Engineer: The target is an archaeal SET domain-containing protein, and the site mixes exposed aromatic rings with charged loops. How does a nanobody cover the rings while satisfying the charges? The target sequence is: MFKDIEIKKSGRTGFGAYAKKGFKKGILILRIIPGRIVHRKDAKHITPKSERWDNYDADHFYFMGDPEYYINHSCDPNVYVKNMKIYAMKDIKKGQEIFFDYSINAVKFDYPIHNTNFSWKIKCKCNSDGCRKVVEGDFFRLPKEIQKKYIPFLDNWFKKKFKNKLRNM

The starting nanobody, numbered sequentially along the chain, is: EVQLVESGGGLVQPGGSLRLSCTASGMTFRSYDMGWYRQAPGNQRELAATISWRRIEYYADSVKGRFTISRDKNTVYLQMNSLKPEDTAVYYCHLSAQLTPTGYREYWGQGTQVTVSS

In silico complex, binder last:
């Protein structure tokens, strides 16, 4: 039961997560209660079956539940994840769909799904002014100004794991 | 009950193209992934490509760059370009959903033959 978020039909992907009240920029919206947690060494036994798995930390994946599993991608996102918590990235009005940018905290070939050479992409139809059209889920392949914009929203495990790449920005 | 109706298989020369389609009906759950597996004679069924309800695309290494998966609601398409004899197989439409860590559901089509030969 997620008091302030509802899952309902979205024209983009079939379903989405929507705000049931307004949120001010920076406010905590939801604490993610992780499902099963799996070490990345064991991931090949679990993750090929679905994309319900996301990074728990640098070395573990967790099973996503509601509503986090239903949060869609936008190139103009309004929420971000840090330390298993979802925060408002900007002011959000009641009834507004909430969106991650799936490239935040993501690096190609470091995903919890499929084989060692796996990467994913999405043909984005978010229609924001800065829509990247194709999203490949790699923070470091974003335009540099977008990377700099997103630094405050990176998760602590991501900043620790990719410290050297972030230093060269 | 979930039903998967496939079409688009056939015989094609090496280097040719085919487009498979599959339409799903009867789902009682909100989100599901669709894709294509293939099975050559004497081999195990293997993943070719999947696309999630969020339209995230996944490809086997053997088809990457040559096959393109796409989706319009409950219909999935597989565009197969630059076909090779090793792509010869029965292609099965696949639909799946994982509702809990152990609550995995999957459904299969009847299969459609793709043959690539001179």
């Amino acid at each position: 039961m997620f008091k302030d978020i509802e899952i309902k039909k979205s024209g983009r992907t079939g379903f989405g997560a929507y705000a049931k009240k307004g949120f001010k920029k920076g406010i905590l919206i939801l604490r993610i209660i992780p499902g099963r947690i799996v070490h990345r060494k064991d991931a090949k036994h679990i993750t090929p079956k679905s994309e319900r798995w996301d990074n728990y930390d640098a070395d573990h994946f967790y099973f996503m539940g509601d509503p986090e599993y239903y949060i869609n991608h936008s190139c103009d996102p309004n929420v971000y994840v840090k330390n298993m918590k979802i925060y408002a990235m900007k002011d959000i009005k009641k009834g507004q769909e909430i969106f991650f940018d799936y490239s935040i905290n993501a690096v190609k070939f470091d995903y919890p799904i499929h084989n060692t050479n796996f990467s994913w992409k999405i043909k984005c139809k978010c229609n924001s002014d800065g829509c990247r059209k194709v999203v490949e889920g790699d923070f470091f392949r974003l335009p540099k100004e977008i990377q700099k914009k997103y630094i405050p929203f990176l998760d602590n495990w991501f900043k620790k794991k990719f410290k050297n790449k972030l230093r060269n920005m | 009950e979930v039903q998967l109706v496939e079409s688009g298989g056939g015989l094609v020369q090496p280097g040719g193209s085919l487009r498979l389609s599959c339409t799903a009906s009867g789902m009682t759950f909100r989100s599901y992934d669709m894709g294509w597996y293939r099975q050559a004679p004497g081999n195990q069924r293997e993943l070719a490509a999947t696309i999630s309800w969020r339209r995230i695309e996944y490809y086997a290494d053997s088809v990457k760059g040559r096959f393109t998966i796409s989706r319009d609601k409950n219909t999935v398409y597989l565009q197969m370009n630059s076909l090779k004899p090793e792509d010869t197989a029965v292609y099965y439409c696949h639909l799946s959903a994982q509702l809990t860590p152990t609550g995995y559901r999957e459904y299969w089509g009847q299969g459609t033959q793709v043959t690539v030969s001179s």

Analyst: Every structure and binding outcome here is computed, not measured. Each trial is compared with the template, the best design so far.

Engineer: The first trial changes R to E at position 55 and Q to E at position 98. In CDR2, R55 hydrogen-bonds to the target's R12 backbone and sits near its K125. In CDR3, Q98 contacts target S50, R52 and F63. What do you expect for binding?

Analyst: Stronger binding is predicted, so this becomes the template. E55 forms a salt bridge with K125, while E98 keeps an S50 hydrogen bond and lies against R52 and F63. Replacing repulsion with attraction may help, but neither substitution is tested alone.

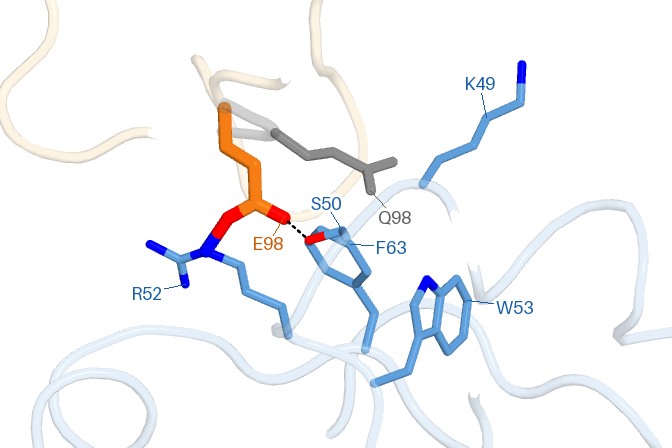
Q to E at position 98 near target S50, R52 and F63, with the old side chain gray, the new orange and target residues blue. Dashes in these pictures mark polar contacts in a single prediction; the discussion ignores those that don't recur across predictions.

Engineer: Binder R54 salt-bridges to target E51 and hydrogen-bonds to N72, Y102 and the Y69 backbone. Does R to S at position 54 make it stickier?

Analyst: No, it is predicted to be far less sticky, with no reliable pose. Serine is presumably too short to reach those partners.

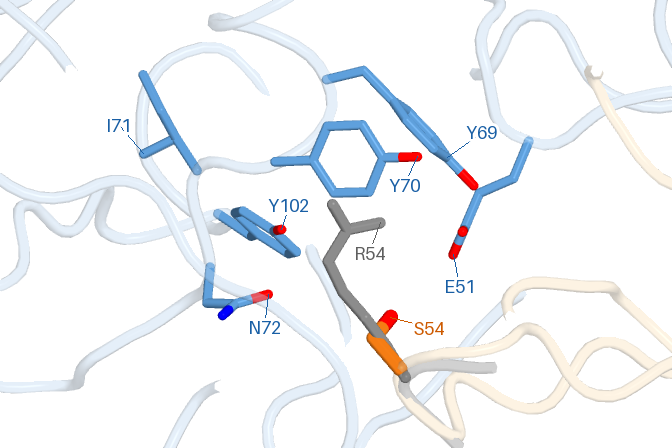
R to S at position 54, overlaid on the template's pose, near target E51, Y69 and Y102.

Engineer: Does R to Q at position 54, with Y to F at position 58, improve or spoil binding? Y58 hydrogen-bonds to target E51 and rests on W120.

Analyst: It tends to spoil predicted binding badly, leaving the pose uncertain. Both substitutions remove a group that bonds to E51, so either could be responsible.

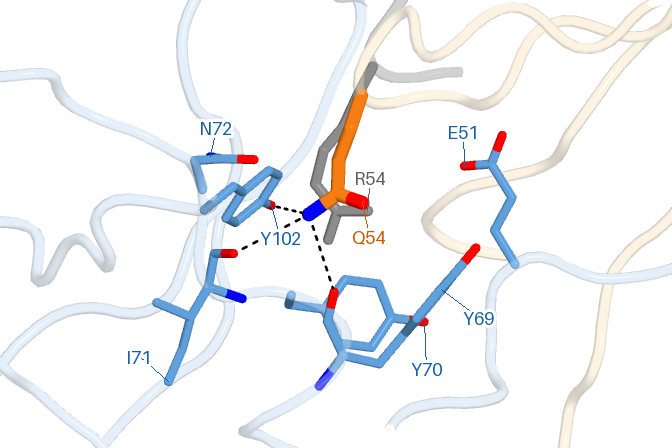
R to Q at position 54, near target E51, N72 and Y102.

Engineer: What would R to F at position 30 and W to I at position 53 do? R30 touches target F15. W53 lies against G14, F15, Y69 and Y70, and hydrogen-bonds to Y69.

Analyst: They are expected to weaken binding greatly; no dependable pose emerges. Isoleucine lacks tryptophan's broad ring and donor, though the phenylalanine may share the blame.

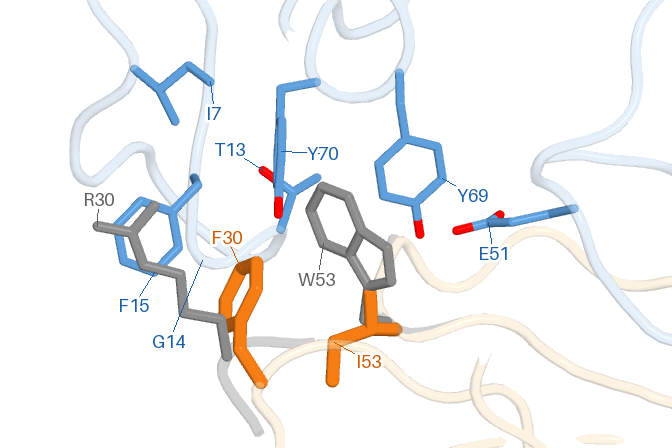
W to I at position 53 and R to F at position 30, near target F15, Y69 and Y70.

Engineer: I56 touches target W120 and I122, and Y59 pairs backbones with target S119. Is the binder stickier with I to F at position 56 and Y to H at position 59?

Analyst: No, about equally sticky in the model, so the template stays. F56 additionally reaches E51 and Y102, but H59 makes no lasting contact and Y58 loses its E51 bond. Gains and losses may cancel.

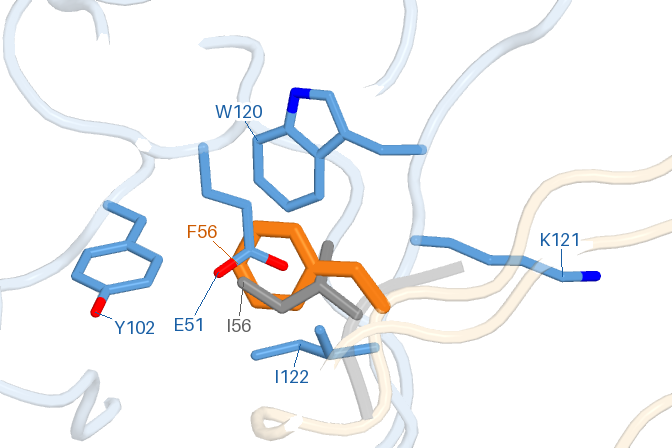
I to F at position 56, near target Y102, W120 and I122.

Engineer: In CDR1, S31 hydrogen-bonds to target Y70. Does S to F at position 31 help or hurt?

Analyst: It tends to hurt predicted binding, and the pose becomes unreliable. The ring removes a hydroxyl and may crowd the target's tyrosines.

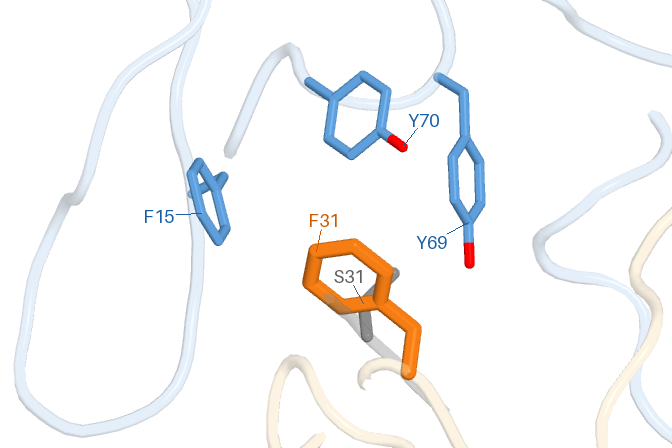
S to F at position 31, near target Y69 and Y70.

Engineer: What do you expect from D to N at position 33 and R to K at position 54? D33 has no stable contact, while R54 bonds to target E51, Y69, N72 and Y102.

Analyst: Predicted binding stays about the same, and neither is kept. N33 grazes K49 and E51. K54 retains the Y69 and Y102 bonds but not those to E51 and N72. A long, positive side chain may be what matters, even without the salt bridge.

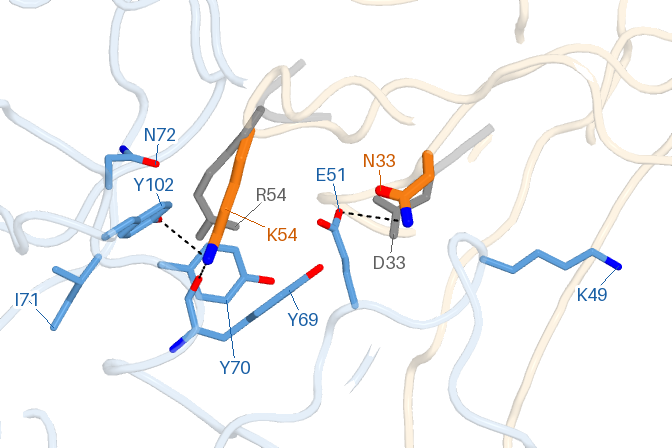
R to K at position 54 and D to N at position 33, near target K49, E51, Y69 and Y102.

Engineer: Binder T102, in CDR3, has no regular contact. Does T to R at position 102 make it stickier?

Analyst: Yes, it is predicted stickier and becomes the template. The arginine only brushes target F63. Binder W53, Y58 and P101 gain packing, while S31, E55 and E98 each lose a polar contact. These shifts do not clearly explain the gain.

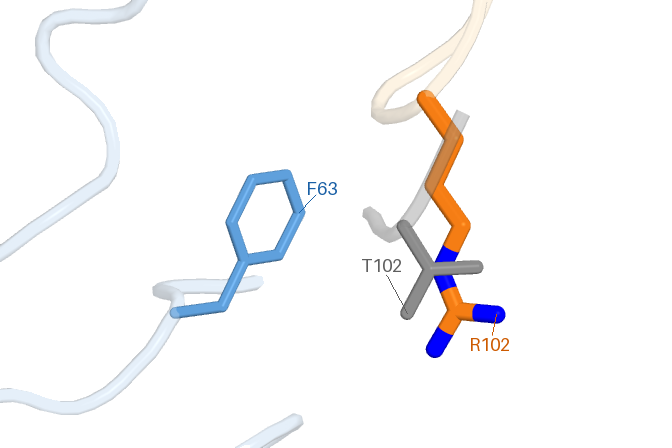
T to R at position 102, near target F63.

Engineer: Y58 hydrogen-bonds to target E51 and also touches H114, F118 and W120. Does Y to F at position 58 alone improve or spoil binding?

Analyst: It tends to spoil it in the prediction. The ring keeps W120 but shifts toward K49 and I113, losing E51. The hydroxyl probably holds it in place.

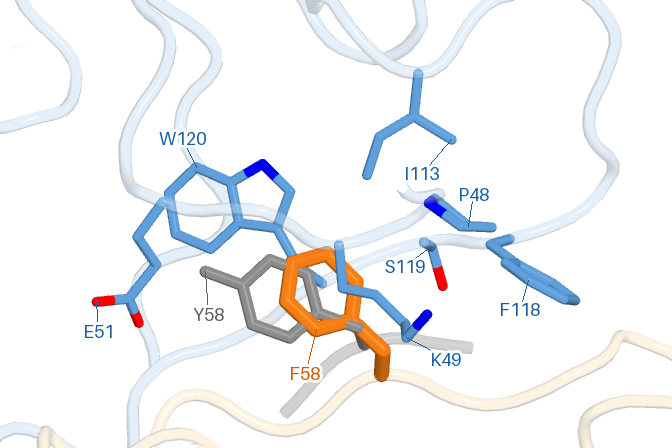
Y to F at position 58, near target K49, E51, I113 and W120.

Engineer: What about R to P at position 54 and Y to G at position 58, where both old residues bond to target E51?

Analyst: Binding is predicted to be far weaker, with no settled pose. Two extensive sets of contacts are stripped away, and the loop may also distort.

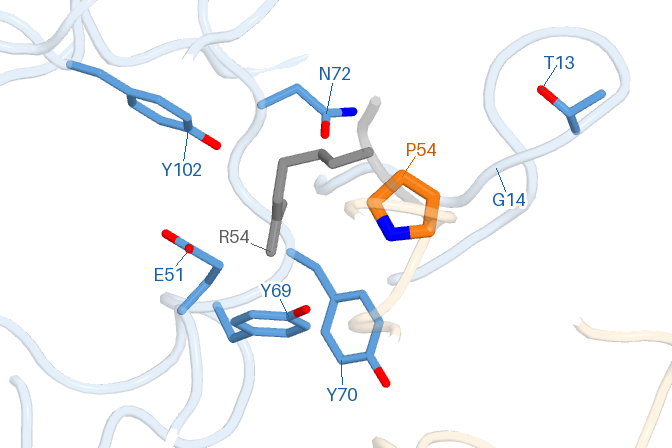
R to P at position 54, near target E51, Y69 and Y102.

Engineer: Binder S52 sits against target E51 and hydrogen-bonds to it. Is S to K at position 52 stickier?

Analyst: No, far less sticky by prediction, and no pose is trustworthy. Despite the complementary charge, lysine probably cannot fit where serine does.

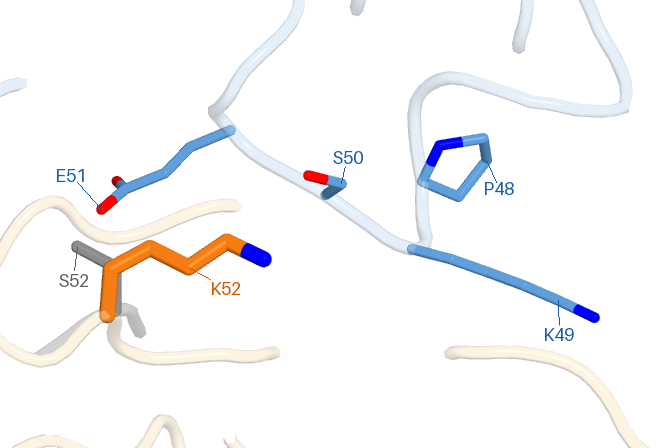
S to K at position 52, near target S50 and E51.

Engineer: Does S to D at position 52, with E to W at position 106, help or hurt? S52 bonds to target E51, and E106 salt-bridges to target K49.

Analyst: It tends to hurt predicted binding severely, with no clear placement. Aspartate would face a like charge and tryptophan cannot form the salt bridge, but this trial cannot separate the two.

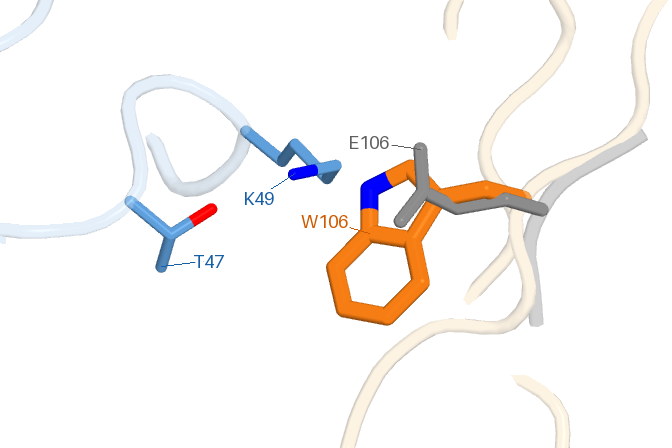
E to W at position 106, overlaid on the template's pose, near target T47 and K49.

Engineer: R30 rests on target F15. What would R to Q at position 30 do?

Analyst: It is expected to strengthen binding, and it joins the template. Q30 touches target K9 instead. Shedding positive charge near that lysine may help.

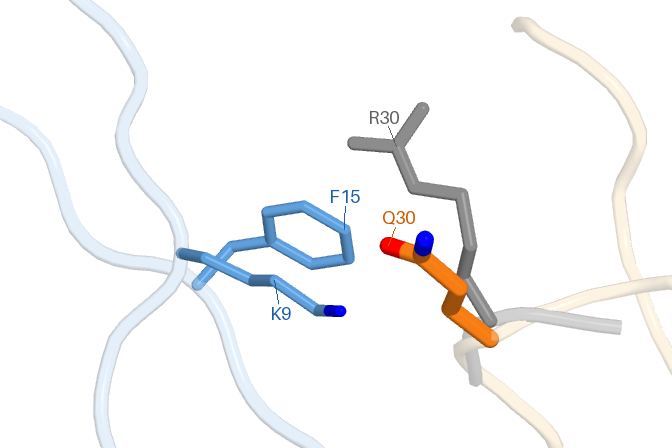
R to Q at position 30, near target K9 and F15.

Engineer: Y58 now contacts target E51, F118 and W120. Does Y to Q at position 58 make the binder stickier?

Analyst: No, it is modelled as much less sticky. Q58 hydrogen-bonds to H114 and touches W120, but loses E51 and F118. Polarity apparently cannot replace the ring and its reach.

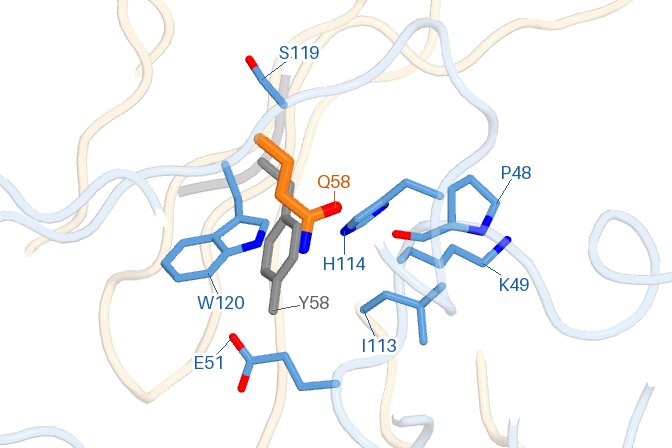
Y to Q at position 58, near target E51, H114 and W120.

Engineer: Does Y to E at position 58, with those same contacts at stake, improve or spoil binding?

Analyst: It tends to spoil predicted binding badly, giving no credible pose. Glutamate lacks the ring and probably repels E51.

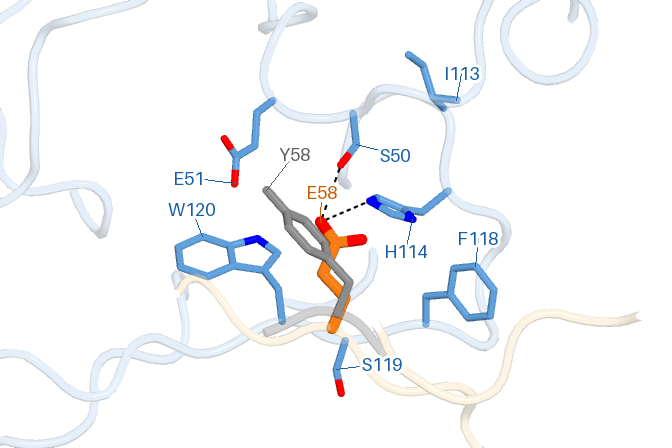
Y to E at position 58, near target E51, F118 and W120.

Engineer: Neither D33 nor G103 makes steady contact. What do you expect from D to I at position 33 and G to Y at position 103?

Analyst: The computed outcome is stronger binding, and both enter the template. I33 lies against target K49, S50 and E51, while Y103 has no consistent partner. Binder S96 gains a bond to the K49 backbone, and S31 one to target Y69. Packing against that loop may help, though Y103 could contribute indirectly.

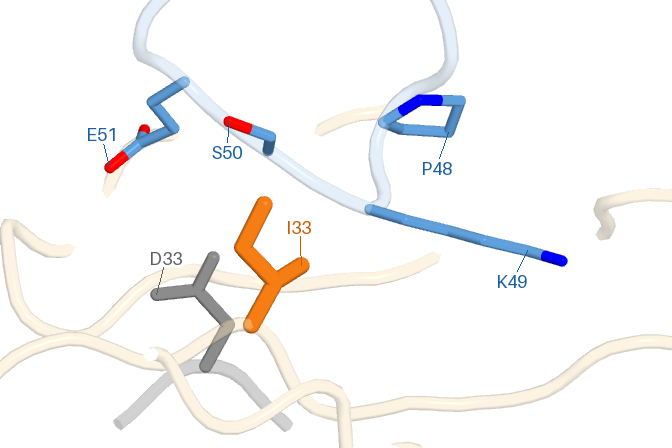
D to I at position 33, near target K49, S50 and E51.

Engineer: Binder S52 still bonds to target E51. Is S to R at position 52 stickier?

Analyst: No, far less sticky in the model. The arginine touches E51 but bonds to the target's T47 backbone, and Y58 loses its hold on E51. The extra bulk seems to disrupt the arrangement.

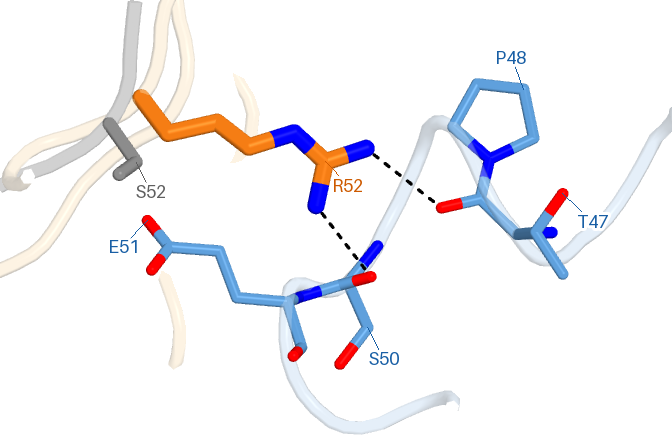
S to R at position 52, near target T47 and E51.

Engineer: Does S to D at position 52 alone, facing that same E51, help or hurt?

Analyst: It tends to hurt predicted binding greatly, leaving no convincing pose. Aspartate is damaging by itself, probably through repulsion.

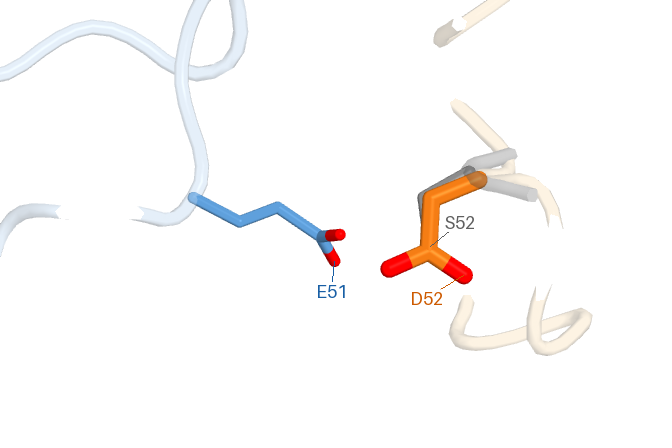
S to D at position 52, overlaid on the template's pose, near target E51.

Engineer: Which design is best overall?

Analyst: The one carrying Q30, I33, E55, E98, R102 and Y103. It is predicted to bind far better than the start, with a confidently modelled interface. Its sequence is: EVQLVESGGGLVQPGGSLRLSCTASGMTFQSYIMGWYRQAPGNQRELAATISWREIEYYADSVKGRFTISRDKNTVYLQMNSLKPEDTAVYYCHLSAELTPRYYREYWGQGTQVTVSS

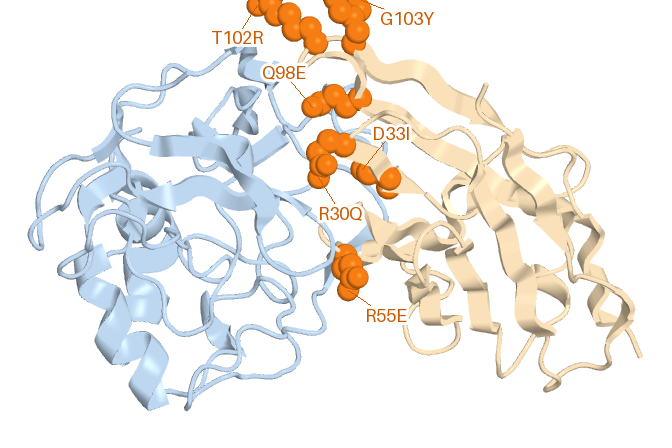
The final complex, with the target pale blue, the binder pale orange and side chains that differ from the start as orange spheres.

Engineer: What does this target want from a binder?

Analyst: The predictions favor an interface centered on CDR2. Target E51 takes hydrogen bonds from a small serine at 52 and a tyrosine at 58, whose ring also covers F118 and W120. Position 54 suits arginine, or apparently lysine, reaching target Y69 and Y102. Binder W53 covers F15, Y69 and Y70, although its replacement is never tested alone. Binder I56 meets W120 and I122, and the backbone at 57 and 59 pairs with the target's strand.

Around that core, the favored design sets acids at 55, 98 and 106 against target K125, R52 and K49, and isoleucine at 33 against the K49 to E51 loop, though none is tested alone. Glutamine at 30, which ends up on F15, and arginine at 102 each improve predicted binding. The predictions argue against bulk or charge at 52, short or neutral residues at 54, a large ring at 31, and losing either the ring or the hydroxyl at 58.